Editing a nanobody against a DUF930 protein

The target was a DUF930 domain-containing protein from Paludibacterium paludis, possibly a single domain of it. Its site spanned helices bearing acidic residues, strands bearing aromatic and basic ones, and nearby loops.

Target sequence: MQTVLWKSVMTTVLIGITALAHADEPVKLSEAQQKRVDAAIARLKSAEDRATASAWSTAKKAAEILCGPASLRAAKKQDPSVDKVFLGDNSTESLKLVSAGRLEGRGSMRTRKGWRDMTFVCTLNPMSGKTVRVAITPTR

Starting nanobody: QVQLVESGGGLVQVGGSLRLSCVVSGSTFEGIETGWYRQAPGKRREMVADIYDDGRINYAGSVKGRFTISRDNAKKTSYLQMNNVKPEDTGVYYCRLIGRWNYWGQGTQVTVSS

Structure prediction before any mutation:
């Protein structure tokens, strides 16, 4: 009786391990997007900054390198006093790469009156590697 | 990785002085905007002092004339000298590096006692 229970547990564990190995595929950037990201990181002058950026998650790389410039333009269009936009914060859930075409999250922007919280949607073109638009919604 | 480590917080009597330090590692520091922010219980985090990338300094009105922000580029360290402290200065103080990227320290508690 006890030996039969052990055999059943071993079989269940193996099946479970196999299923977990197939459960999740991380969202990846397209080849065109990855080429833009790699080139932008390589152009950073500081070895320290290149090391830091190389270690970012895929979502963080998309936020900083693909979405960043368009996010500043979008924010300035709403409020010309904006001089800084940050996409994401220190928490891992602040940025979500939904697909190679879409990055979502929360962030902050600096206005004449101080820092303001916001949410954003960055729409990307995976084929060209370019950013289509960034929609910013101020919250508080 | 980038780290900002604050120190120098603690208990200080009304009218007293305290010096906060923030050591930066894993990033360039010189020419990068740095700031100090604080958060009192039940309130939002507020700017206390900034040194902009062009060297201009800005203070919150509530601390102007009492607090001084400074930096040592060789030590990659930001300082906040707090003089003539008041009960309303009580809170957690965070240093911030505001460059190409946004980094926060973990914070240091300052408590002003009567």
């Amino acid at each position: 009786m006890q030996t039969v229970l052990w055999k059943s547990v071993m079989t269940t564990v193996l099946i479970g391990i196999t299923a977990l190995a197939h459960a999740d595929e991380p969202v990846k950037l397209s080849e065109a997007q990855q080429k833009r990201v790699d080139a932008a990181i390589a152009r950073l002058k500081s070895a320290e900054d290149r090391a830091t950026a190389s270690a970012w998650s895929t979502a963080k790389k998309a936020a900083e390198i693909l979405c960043g410039p368009a996010s500043l333009r979008a924010a300035k269009k709403q409020d010309p006093s904006v001089d800084k936009v940050f996409l994401g914060d220190n928490s891992t859930e602040s940025l979500k790469l939904v697909s190679a075409g879409r990055l979502e999250g929360r962030g902050s922007m600096r206005t004449r009156k101080g820092w303001r919280d916001m949410t954003f949607v960055c729409t990307l073109n995976p084929m060209s590697g370019k950013t289509v638009r960034v929609a910013i919604t101020p919250t508080r | 990785q980038v780290q900002l480590v604050e120190s120098g917080g603690g208990l200080v009597q009304v009218g007293g002085s305290l010096r906060l330090s923030c050591v930066v590692s894993g990033s360039t520091f010189e020419g990068i905007e740095t700031g100090w922010y604080r958060q009192a219980p039940g309130k939002r985090r507020e700017m206390v002092a900034d040194i902009y990338d062009d060297g201009r300094i800005n203070y919150a009105g509530s601390v102007k004339g009492r607090f001084t922000i400074s930096r040592d580029n060789a030590k990659k360290t930001s300082y906040l000298q707090m003089n003539n402290v008041k009960p309303e200065d009580t809170g957690v103080y965070y240093c911030r590096l505001i460059g190409r990227w946004n980094y926060w320290g973990q914070g240091t508690q300052v408590t002003v006692s009567s």

In the starting design, the binder's CDR1 loop reached target Glu48, Thr52 and Arg110, while CDR3 lay against both helices and strands. All structures and outcomes here were computed predictions of the interface, not measurements.

The variant with I98Y and W101G in CDR3 came out ahead in the prediction and became the best design so far. Binder Tyr98 kept isoleucine's contacts with target Phe86 and Trp115, whereas Gly101 gave up tryptophan's broad contact with the helices. Aromatic packing or a freer loop may have compensated, but neither edit was isolated.

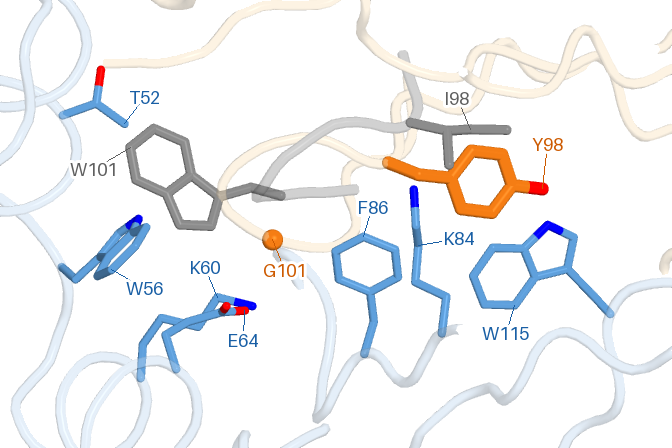
W101G and I98Y are shown near target Trp56, Phe86 and Trp115, with old side chains gray, new ones orange and target residues blue. Only one of the repeated predictions is pictured each time, with dashes for its possible hydrogen bonds; the discussion ignores those that don't recur across predictions.

G26R, T28K and E33V in CDR1 were predicted to impair binding greatly and were discarded. The variant could not be placed reliably. Binder Gly26 and Thr28 had hydrogen-bonded to target Thr52 and Asp49, and binder Glu33 had formed a salt bridge with target Arg110, which valine cannot do.

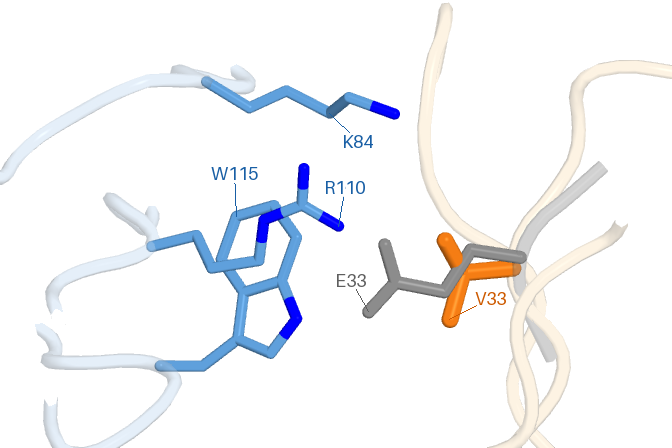
E33V is overlaid on the earlier pose beside target Lys84, Arg110 and Trp115.

With D53A, Y98L and Y103K, predicted affinity fell sharply, and the edits were dropped. No dependable pose emerged. Alanine removed the charge that had paired binder Asp53 with target Lys84 and Arg110, a plausible cost, while binder Tyr98 and Tyr103 lost rings that had rested on the target.

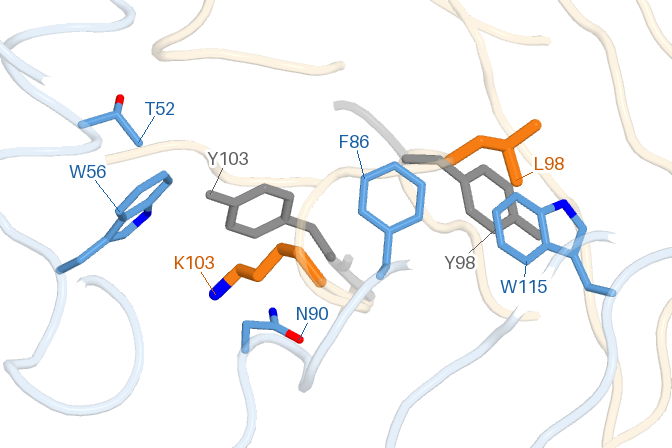
Y103K and Y98L are overlaid on the earlier pose near target Trp56, Phe86, Asn90 and Trp115.

The combination of G26D, S27E and D50I was predicted to bind far more weakly and was set aside. Its placement was uncertain. The backbone of binder Gly26 and Ser27 had bonded to target Thr52 and Glu48, so the new carboxylates may have been repelled by that acidic helix.

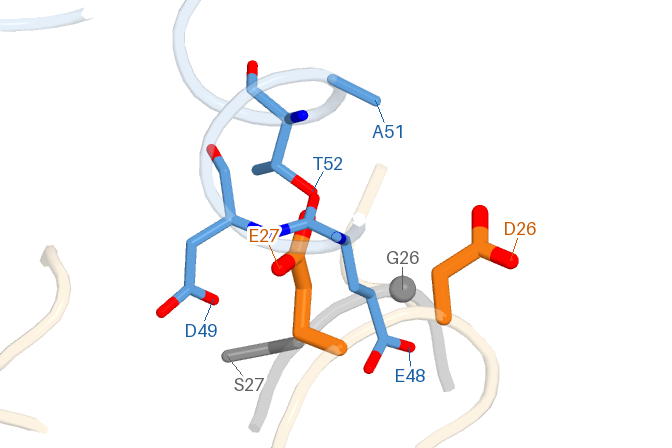
S27E and G26D are superimposed on the earlier pose beside target Glu48, Asp49 and Thr52.

With G99Y, R100Y and N102T, predicted affinity rose, and all three were carried forward. Binder Tyr99 hydrogen-bonded to target Asp49, where glycine had only grazed target Phe86. Binder Tyr100 replaced arginine's salt bridge to the same aspartate with a hydrogen bond, stayed against target Trp56 and added a backbone bond to target Lys60. Binder Thr102 extended backbone pairing to target Gly88. The added hydrogen bonding may have outweighed the lost charge pair.

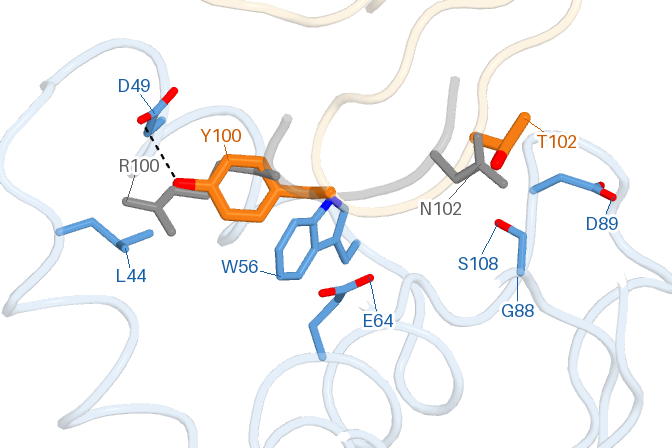
R100Y and N102T are shown with target Asp49, Trp56, Gly88 and Asp89.

Y52L and Y98L came out far behind in the prediction and were not kept. Binder Leu52 scarcely reached target Arg110, against which tyrosine had rested, while binder Leu98 still met target Phe86 and Trp115. Flat rings may suit these planar partners better than branched side chains do.

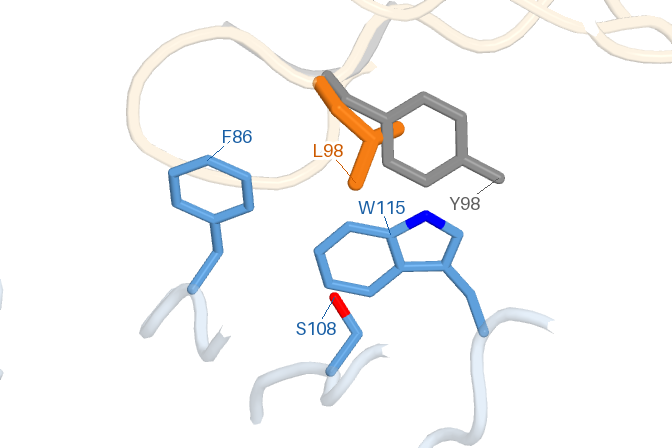
Y98L is shown with target Phe86, Ser108 and Trp115.

The variant with N58G and R96G was predicted to bind more weakly and was dropped. Binder Asn58 had only brushed the target, but binder Arg96 had hydrogen-bonded to target Ser108. Neither glycine held a contact, and the pose shifted, separating binder Asp53 from target Arg110 and binder Tyr98 from target Phe86.

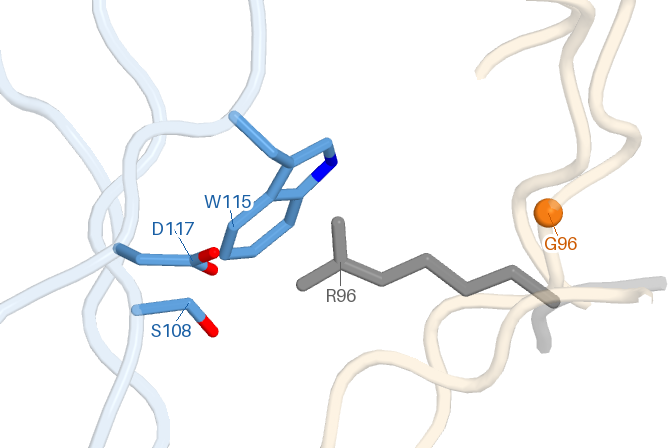
R96G is shown with target Ser108, Trp115 and Asp117.

R96Y and Y100N were predicted to impair binding severely, leaving the best design so far unchanged. The modelled complex was too uncertain to read. Asparagine may have been too small to replace binder Tyr100 against target Asp49 and Trp56, and the bond from binder Arg96 to target Ser108 was also at stake.

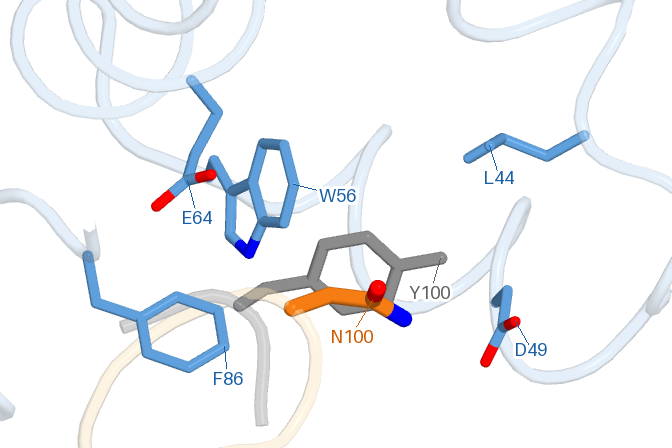
Y100N is overlaid on the earlier pose near target Leu44, Asp49 and Trp56.

Predicted affinity fell steeply with D53W, Y100N and Y103Q, which were discarded. The binder adopted a different pose, with its Trp53 against target Lys60 and Leu95. The salt bridges of binder Asp53 were gone, as were the contacts of both replaced tyrosines, suggesting that too few anchors remained.

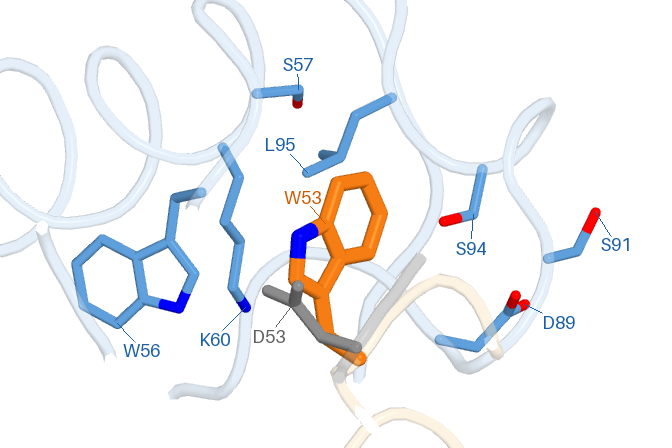
D53W is shown near target Lys60 and Leu95, with the old binder laid onto the new pose.

S27D with Y100K came out far behind in the prediction and was rejected. Binder Lys100 kept tyrosine's packing and formed a salt bridge with target Asp49. Binder Asp27, however, lost serine's backbone bond to target Glu48 and put a like charge beside it, again suggesting repulsion.

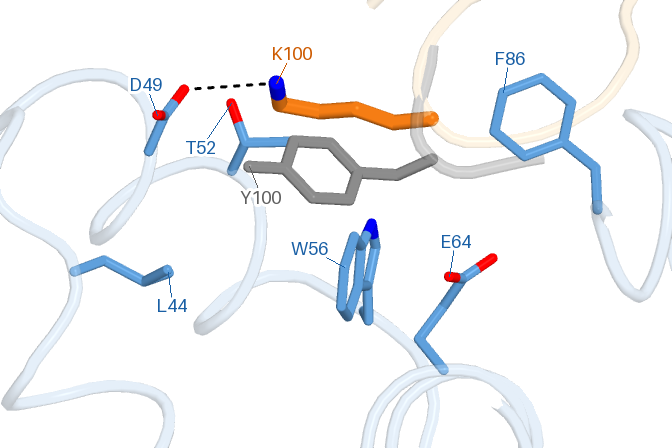
Y100K is shown with target Asp49, Trp56 and Glu64.

S27Y and E33D were predicted to improve binding, giving a new best design so far. Binder Tyr27 kept the backbone bond to target Glu48, lay against target Asp49, Thr52 and Trp56, and hydrogen-bonded to that tryptophan. Binder Asp33 preserved glutamate's salt bridges with target Lys84 and Arg110 and also packed against the latter. Fuller coverage of the helical side may have helped, though the shorter acid could also have contributed.

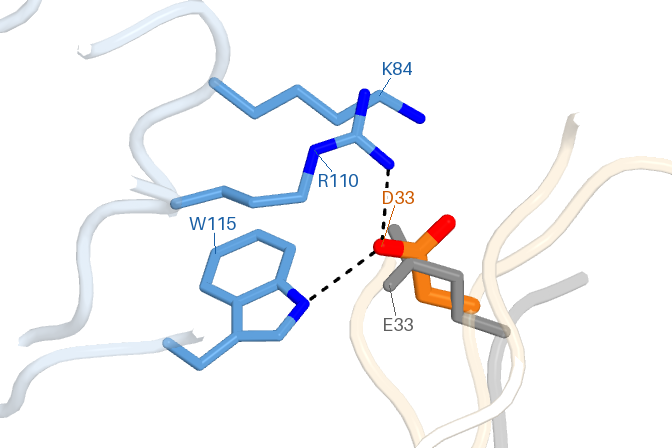
E33D is shown with target Lys84, Arg110 and Trp115.

The variant carrying D53E and Y99P was predicted to bind much more weakly and was dropped. Binder Glu53 retained aspartate's salt bridges, but binder Pro99 lost tyrosine's hold on target Asp49, and binder Tyr27 left target Thr52 and Trp56. Proline may have reshaped CDR3 and disturbed CDR1.

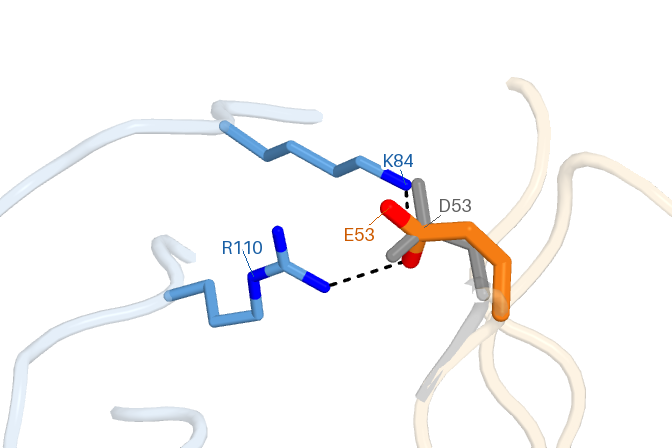
D53E is shown with target Lys84 and Arg110.

Y98L and T102H caused a large fall in predicted affinity and were not retained. Binder Leu98 kept tyrosine's aromatic partners, while binder His102 traded threonine's bonds to the backbone of target Gly88 for one to target Ser108. Binder Gly26 also lost its bonds to the helix, suggesting that the disturbance spread.

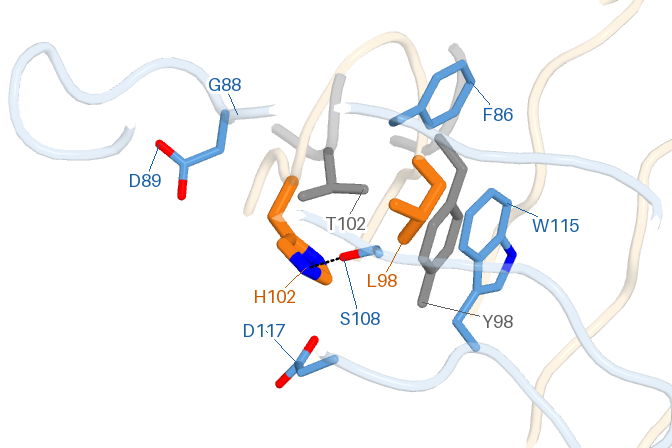
T102H and Y98L are shown with target Phe86, Gly88, Ser108 and Trp115.

Y27S, D53S and Y98F came out behind in the prediction and were set aside. Binder Phe98 packed much as tyrosine had. The likelier costs were binder Ser27, which only grazed target Glu48, and binder Ser53, which gave up the salt bridges with target Lys84 and Arg110.

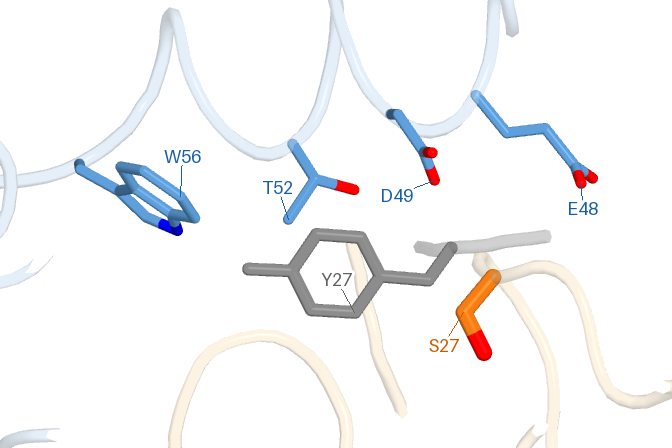
Y27S is shown with target Glu48, Asp49, Thr52 and Trp56.

G26T and Y103G were predicted to impair binding greatly and were discarded. Binder Thr26 lost glycine's backbone bonds to target Glu48 and Thr52, perhaps because a side chain fit poorly there. Binder Gly103 hardly reached target Asn90, which tyrosine had covered.

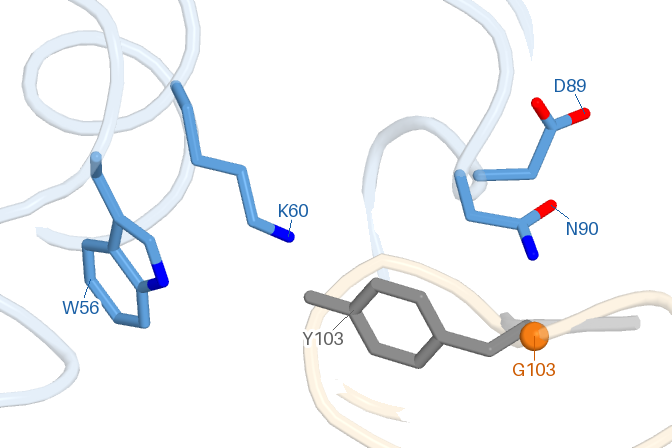
Y103G is shown with target Trp56, Asp89 and Asn90.

The best design overall carried S27Y, E33D, I98Y, G99Y, R100Y, W101G and N102T. It was predicted to bind far more tightly than the start, with a confidently modelled interface.

Final sequence: QVQLVESGGGLVQVGGSLRLSCVVSGYTFEGIDTGWYRQAPGKRREMVADIYDDGRINYAGSVKGRFTISRDNAKKTSYLQMNNVKPEDTGVYYCRLYYYGTYWGQGTQVTVSS

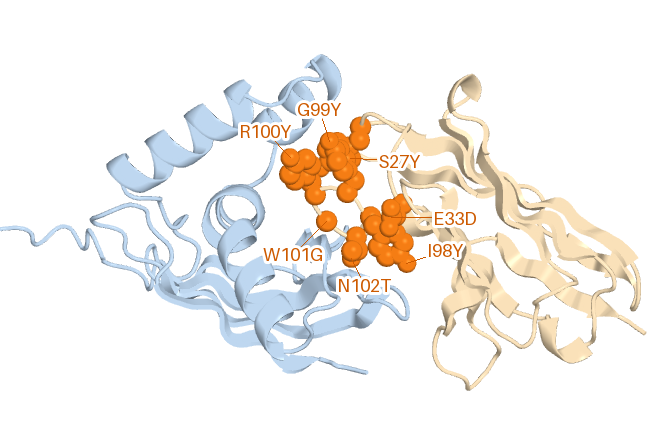
The final complex is shown with the target pale blue, the binder pale orange and side chains that differ from the start as orange spheres.

Because edits always came in groups, preferences at single positions remain inferences. On the strands, the predictions favored acids at binder positions 33 and 53, facing target Lys84 and Arg110, with aromatic rings at binder position 52 against that arginine and 98 against target Phe86 and Trp115. On the helical side, they favored tyrosines at binder positions 27, 99 and 100, offering packing and hydrogen bonds around target Asp49 and Trp56. Small residues suited the binder's backbone contacts at Gly26, Gly101 and Thr102, with its Tyr103 beside target Asn90. The predictions argued against acids near target Glu48, side chains at binder position 26, leucine at 98, proline at 99, and removal of the anchoring acids or rings.